Researcher: The starting design is an 87-residue minibinder against a bacterial DUF951 domain-containing protein.

Target: MGIIKIEVEDILTLKKSHPCGSQQWKVTRIGADIGMKCVKCGHFVMVSRQKLEKAIREINRKGHTLKPIDAIVEIE

Starting binder: MSKKKAIKLLKKALKWVKKEDDIDVIDGFWYVLYVAKDLERDKNTELSDEVTKEILEMRDDIERYAASKVKDKIIKKLEKVINKLEN

Structure prediction before any mutation:
């Protein structure tokens, strides 16, 4: 069973827009929790990896667009 | 920031922070962060220094801890601050 690999500097497009109107978040920290900053308003938040993975619609990594299924890695 | 506007925004924050989905919770946090930013940018506010300090402390907590770990603390602080603003 795999997990979505998230890397620092990924731009995540989430399924829901947040109140500033943006759906995009830049990943700034990776650990047990993910730190991310809104691309439009700059607000920083911390979210658990498990909760964030359910909300991702698309990942932009170094200019390449990935779907969540294309970013899955095995953790066995 | 006026008292009326702060109450409106913080009540929206409280509504969303109570949600089960952490993505909805961080939408609630946005309203706290917005108020905090406005208070730092514009010193012309109807909010007391005590209330301002509490809002800035909530911002600090939001930026330090994962939403799932901090949301209950933020709910309690929001209820306290809203009550102070309304009374």
């Amino acid at each position: 069973m795999g997990i979505i690999k998230i890397e620092v500097e990924d731009i995540l497009t989430l399924k829901k827009s947040h109140p500033c109107g943006s759906q995009q978040w830049k990943v700034t920290r990776i650990g047990a929790d993910i730190g991310m900053k809104c691309v439009k308003c700059g607000h920083f938040v911390m979210v658990s990896r498990q909760k964030l993975e359910k909300a991702i619609r698309e990942i932009n990594r170094k200019g390449h667009t990935l779907k969540p299924i294309d970013a899955i890695v095995e953790i066995e | 920031m006026s008292k009326k506007k702060a109450i409106k925004l913080l009540k929206k924050a409280l509504k969303w922070v109570k949600k089960e989905d952490d993505i909805d919770v961080i939408d609630g946090f946005w309203y706290v962060l917005y108020v905090a930013k406005d208070l730092e940018r514009d010193k012309n506010t109807e909010l007391s220094d005590e209330v301002t300090k509490e809002i800035l402390e909530m911002r600090d907590d939001i930026e330090r801890y994962a939403a799932s770990k901090v949301k209950d603390k933020i709910i309690k602080k929001l209820e306290k601050v809203i009550n102070k603003l309304e009374n």

How does it sit on the target?

Modeller: It has no reliable placement, so no contacts can be assigned. All structures and outcomes here come from computational predictions, not measurements. Each mutant is made from, and compared with, the best design so far, the incumbent.

Researcher: What does I26R do in the binder's second helix?

Modeller: It is predicted to diminish binding. A branched hydrocarbon becomes long and positively charged, but neither version docks clearly enough to show why that hurts.

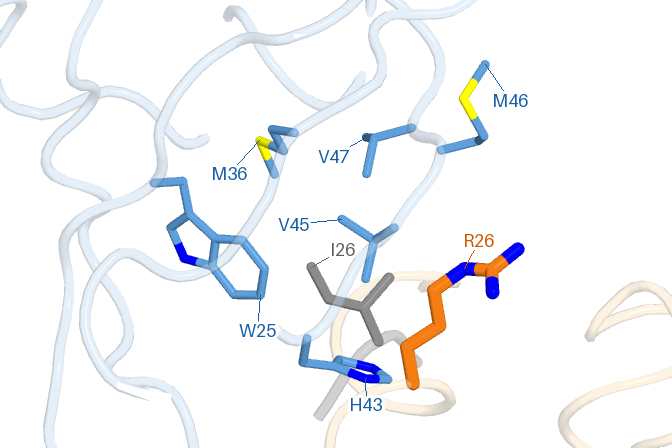
I26R, with the old side chain gray, the new one orange, and target W25, V45 and V47 among the residues in blue. Only one of the repeated predictions is pictured each time, with dashes for its possible hydrogen bonds; a bond that most other predictions lack is treated as absent in the text.

Researcher: And D22Y, in the same helix?

Modeller: Computed binding goes down. An aromatic ring replaces a small acid, and with the placement still uncertain, no contact explains the loss.

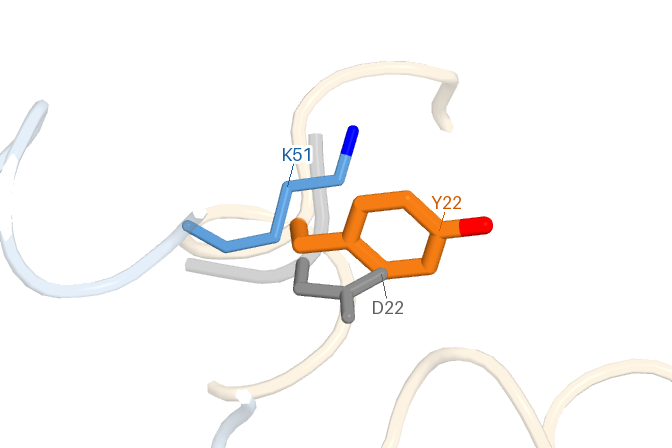
D22Y, shown with target K51.

Researcher: What about A67E, in the fourth helix?

Modeller: Predicted binding is about level. The binder is unsettled with either methyl or carboxylate, so this says little about what a formed interface would tolerate.

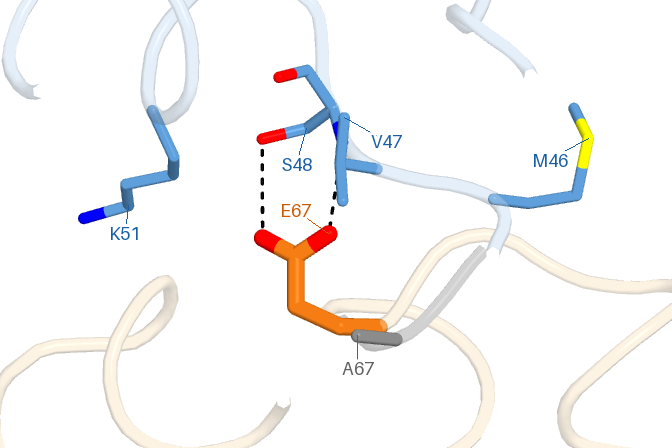
A67E, with target M46, V47, S48 and K51.

Researcher: Back in the second helix, W30S?

Modeller: That lowers computed binding. Serine gives up a broad aromatic surface, which may matter, though neither design has dependable contacts to confirm it.

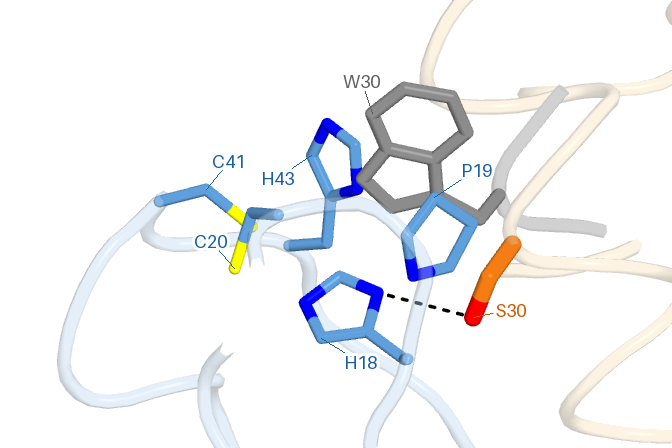
W30S, with target H18, P19 and H43.

Researcher: How does I62K fare in the third helix?

Modeller: Binding is expected to diminish. Replacing a hydrophobic residue with a charged one might disturb the binder's own packing, but its position on the target remains unresolved.

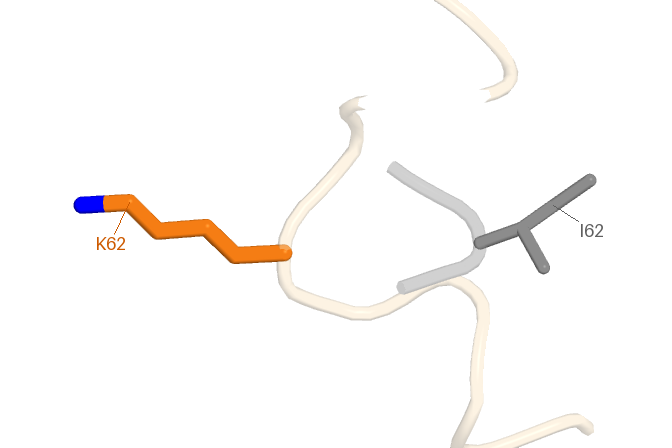
I62K, with the old binder overlaid on the new pose and no target residue close enough to draw.

Researcher: And D24A in the second helix together with R64Q in the third?

Modeller: Computed binding falls, and the start remains the incumbent. Each edit removes a charge, but I cannot separate their effects or point to a trustworthy contact.

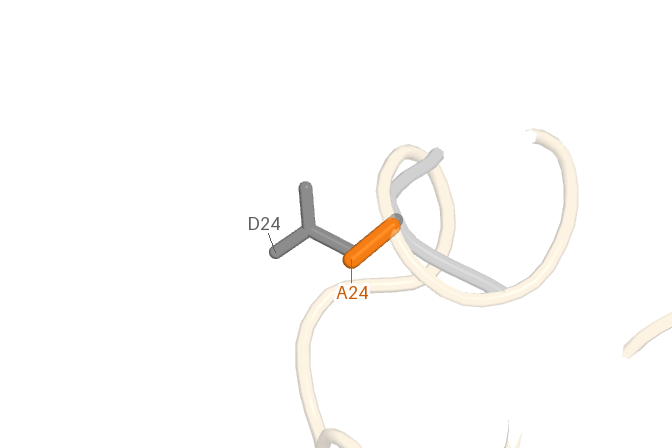
D24A, with the old binder superimposed on the new pose and no target residue within drawing range.

Researcher: What happens with D27N, in the second helix?

Modeller: It is predicted to boost binding greatly, and this mutant becomes the incumbent. The binder now takes a definite position, with its N27 hydrogen-bonding to the backbone of target S17 and resting against H18 and P19 in the same loop. Asparagine is about the size of aspartate, but neutral and able to donate hydrogen bonds, which probably suits lying against a backbone.

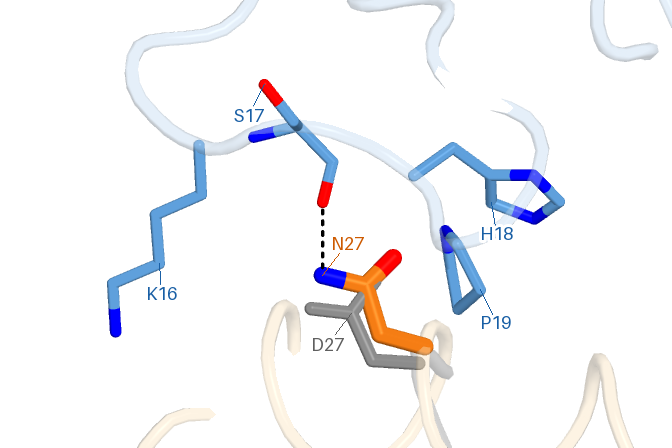
D27N, with target K16, S17, H18 and P19.

Researcher: On that background, W30E with K69F?

Modeller: Computed binding drops sharply, and the defined placement is lost. Binder W30 lies against target H18, P19 and H43 in the incumbent, while K69, in the binder's fourth helix, forms a salt bridge with target D33. Losing either the ring or the charge pair could be responsible.

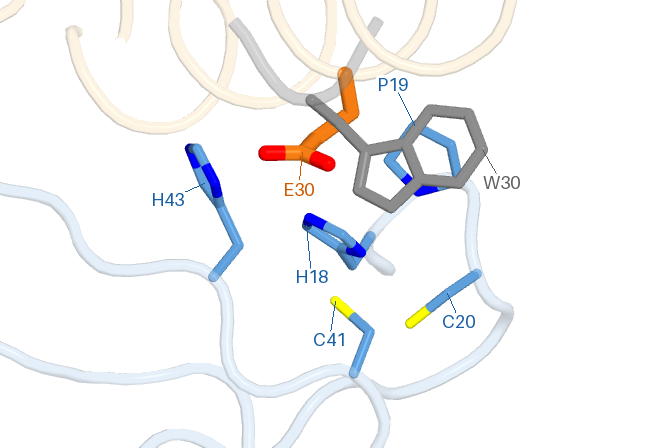
W30E, with target H18, P19 and H43.

Researcher: What of A66K, in the loop before the binder's fourth helix?

Modeller: A large loss of binding is predicted. The alanine nestles against target D33 and V47, whereas the lysine mutant finds no convincing fit. Lysine could in principle pair with that aspartate, so I suspect it lacks room.

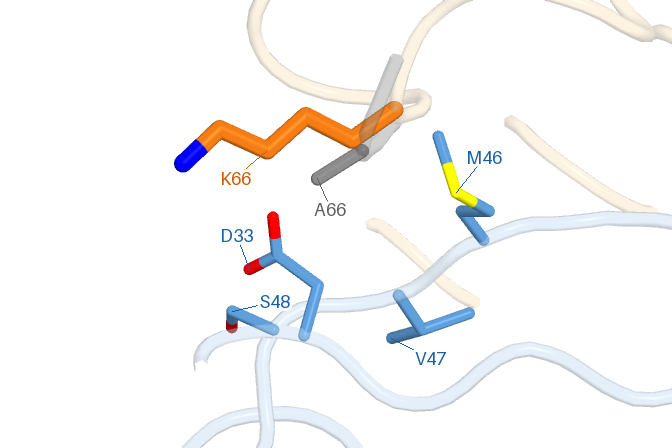
A66K, with target D33, M46, V47 and S48.

Researcher: And I26V?

Modeller: Modelled binding hardly moves, so the incumbent stays. Isoleucine touches W25, V45 and V47 on the target's strands, and the shorter valine keeps W25 and V45. That seems sufficient cover for this hydrophobic patch, whose character may also explain the earlier result with arginine.

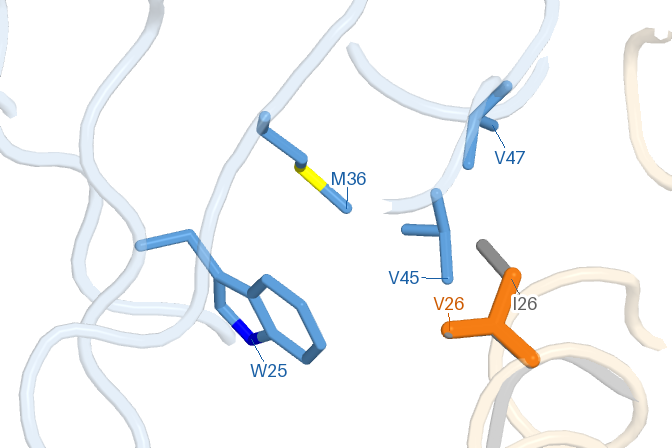
I26V, with target W25, M36, V45 and V47.

Researcher: What does W30A do?

Modeller: It is predicted to diminish binding severely. A methyl group presumably cannot replace the ring's packing against target H18, P19 and H43, and the binder's position becomes uncertain.

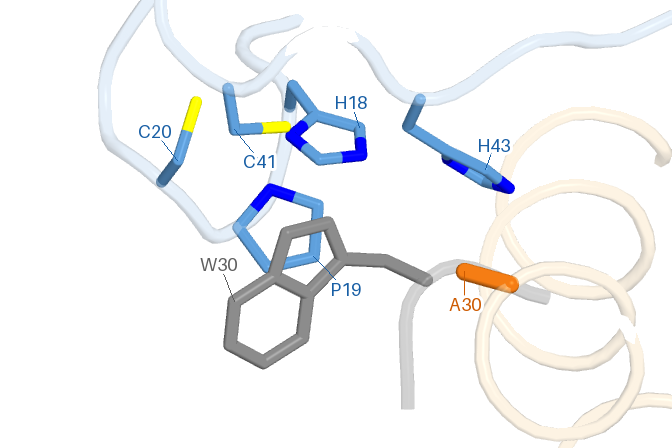
W30A, with target H18, P19 and H43.

Researcher: And W30H?

Modeller: Computed binding goes up, making this the new incumbent. Histidine keeps tryptophan's contacts with target H18, P19 and H43 and adds a hydrogen bond to H43. The site appears to favor a flat ring, especially one with a suitably placed nitrogen.

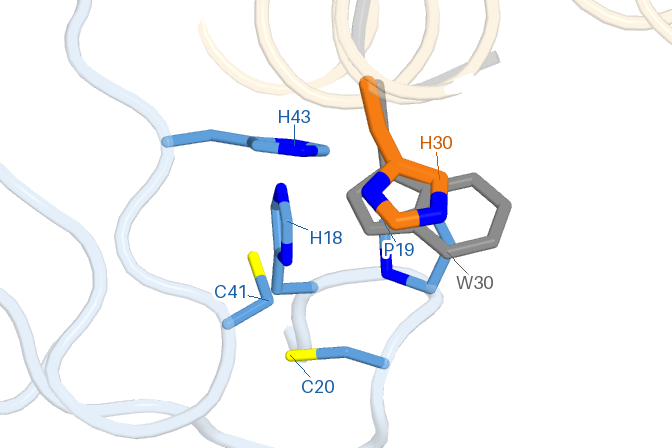
W30H, with target H18, P19 and H43.

Researcher: Further along the second helix, K37L?

Modeller: Predicted binding is essentially unchanged, and the edit is not kept. Lysine only grazes target C41 and H43, and leucine makes no lasting contact, so there seems little to lose.

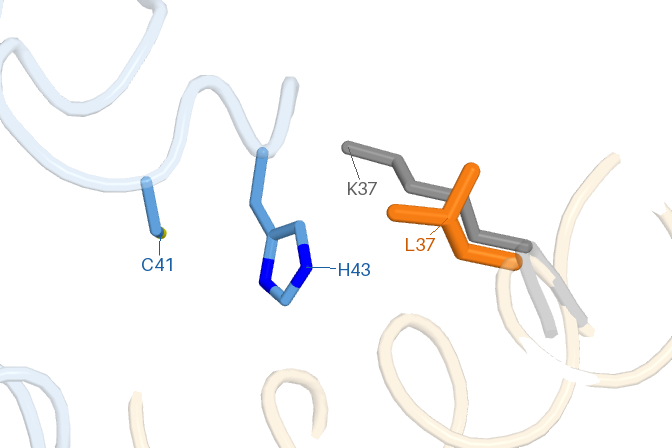
K37L, with target C41 and H43.

Researcher: How about A67L?

Modeller: Computed binding goes down steeply. Binder A67 and target M46 share a hydrogen bond between their backbones, but with leucine no reliable docking remains. Such a bond needs the main chains close together, and a bulky side chain may prevent that approach.

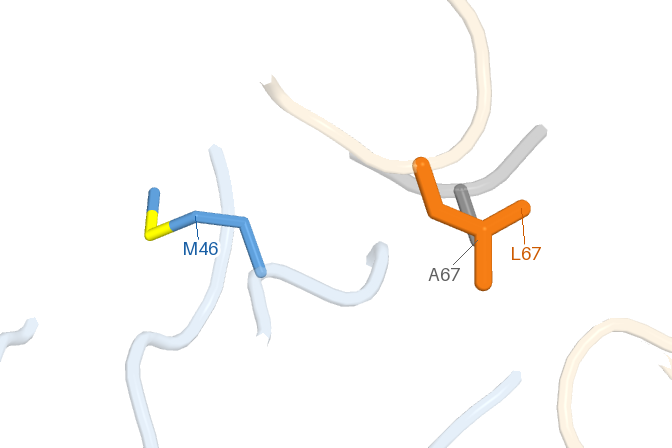
A67L, with target M46.

Researcher: What about L33Q with K37R, both in the second helix?

Modeller: The pair is predicted to boost binding, and both edits enter the incumbent. Binder Q33 retains leucine's packing against target H43 and adds a hydrogen bond to the backbone of target F44. Binder R37 turns a glancing contact into a hydrogen bond with the backbone of target C41. Both plausibly satisfy exposed main-chain groups, although this mutant alone cannot divide the credit.

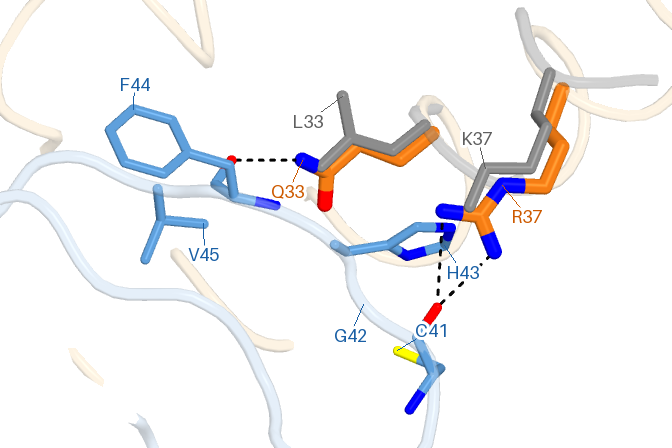
L33Q and K37R, with target C41, H43 and F44.

Researcher: How does I26V behave in this incumbent?

Modeller: Again, computed binding holds steady. Valine keeps target W25 and V45 and loses V47, suggesting that this last contact is dispensable. Isoleucine stays.

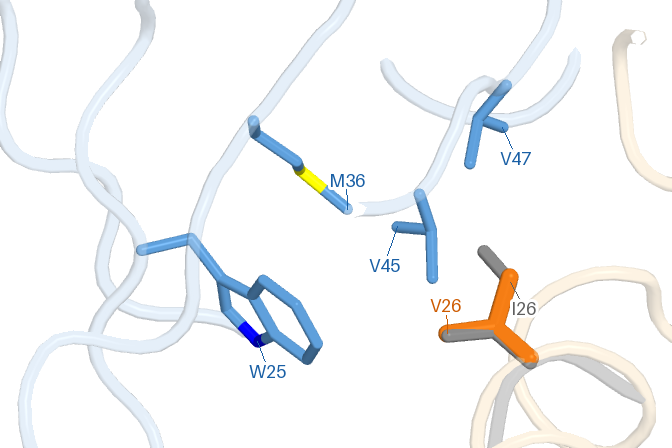
I26V, with target W25, M36, V45 and V47.

Researcher: And R37N?

Modeller: No real change in binding is predicted, so arginine remains. Asparagine trades the hydrogen bond to the target's C41 backbone for one to its H43. The bonds may compensate for each other, or this position may contribute little.

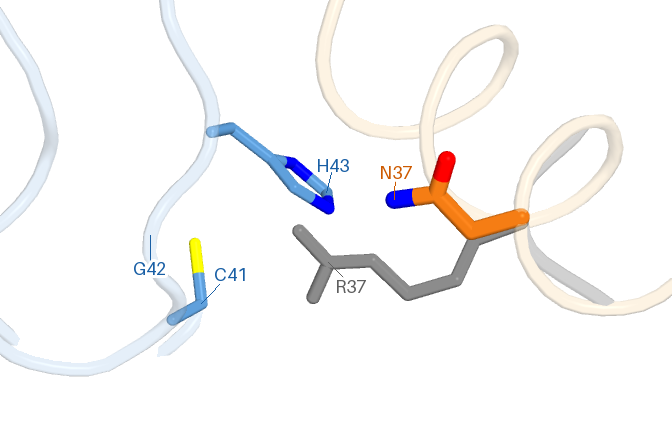
R37N, with target C41, G42 and H43.

Researcher: What does Y31A do, also in the second helix?

Modeller: It greatly diminishes predicted binding. Tyrosine lies against target P19, while alanine has no consistent partner. Binder H30 also loses its hydrogen bond to target H43, although binder R37 gains packing there. Aromatic rings pack well on proline, and this one may help hold its neighbor in position.

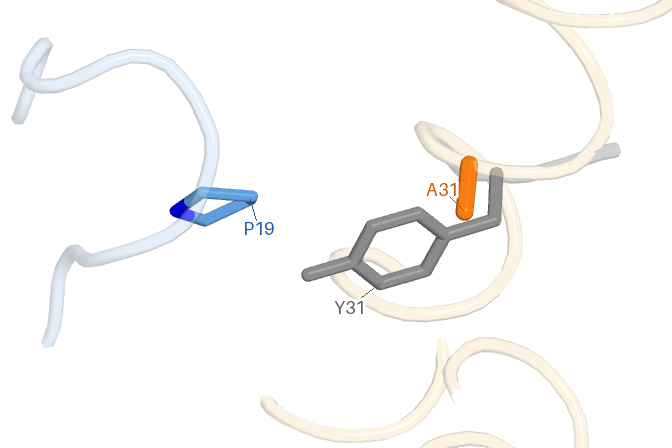
Y31A, with target P19.

Researcher: And A67D?

Modeller: Computed binding falls far below the incumbent's. The arrangement with the backbone bond to target M46 gives way to an uncertain placement. As with leucine, extra bulk may be the trouble, here with a charge to accommodate too. Glutamate probably looks harmless in the starting design because there is no settled interface to disrupt.

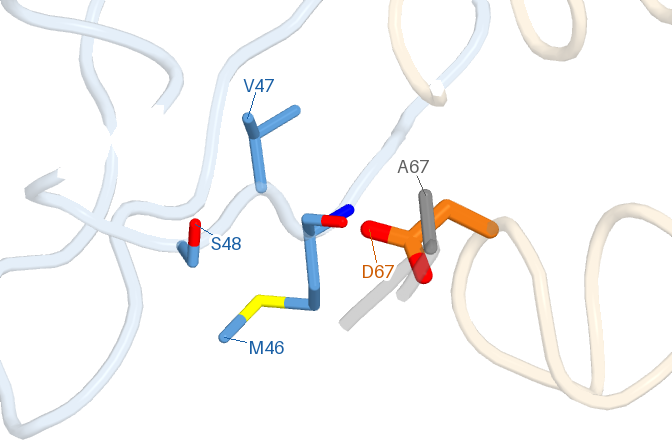
A67D, with target M46, V47 and S48.

Researcher: Which design ranks highest overall?

Modeller: The one carrying D27N, W30H, L33Q and K37R. Its predicted binding is far above the start's, and its interface is modelled with confidence.

Its sequence: MSKKKAIKLLKKALKWVKKEDDIDVINGFHYVQYVARDLERDKNTELSDEVTKEILEMRDDIERYAASKVKDKIIKKLEKVINKLEN

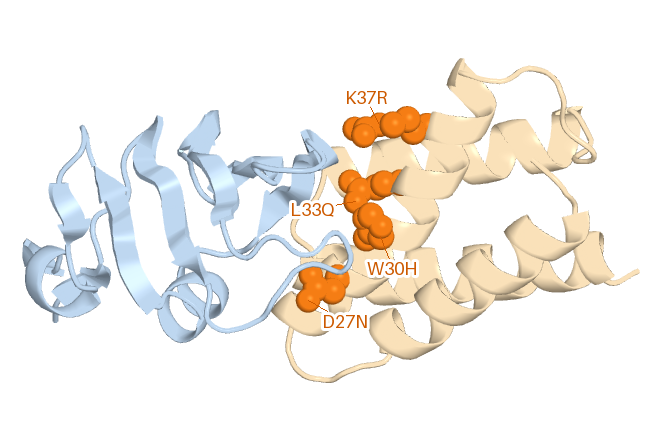
The final complex, with the target pale blue, the binder pale orange and side chains that differ from the start as orange spheres.

Researcher: So what does this target want from a binder?

Modeller: The predictions favor a second helix that meets the target's S17 to P19 loop with a neutral amide at binder position 27 and rings at 30 and 31, histidine being preferred at 30. Binder position 26 suits isoleucine or valine against the target's hydrophobic strands. Glutamine at 33 and arginine at 37 are favored together, reaching the target's backbone, though 37 tolerates other side chains. Binder positions 66 and 67 do best with small alanines, beside target V47 and M46.

Around these, binder D21 and D24 pair with target K16, and binder K69 with target D33. Binder I23 touches target L14, K16 and A55, and binder E63 touches target F44. None of these outer contacts is tested in isolation.

The predictions disfavor aspartate at binder position 27, arginine at 26, tyrosine at 22 and lysine at 62, along with removing the rings at 30 or 31 or adding bulk or charge at 66 or 67.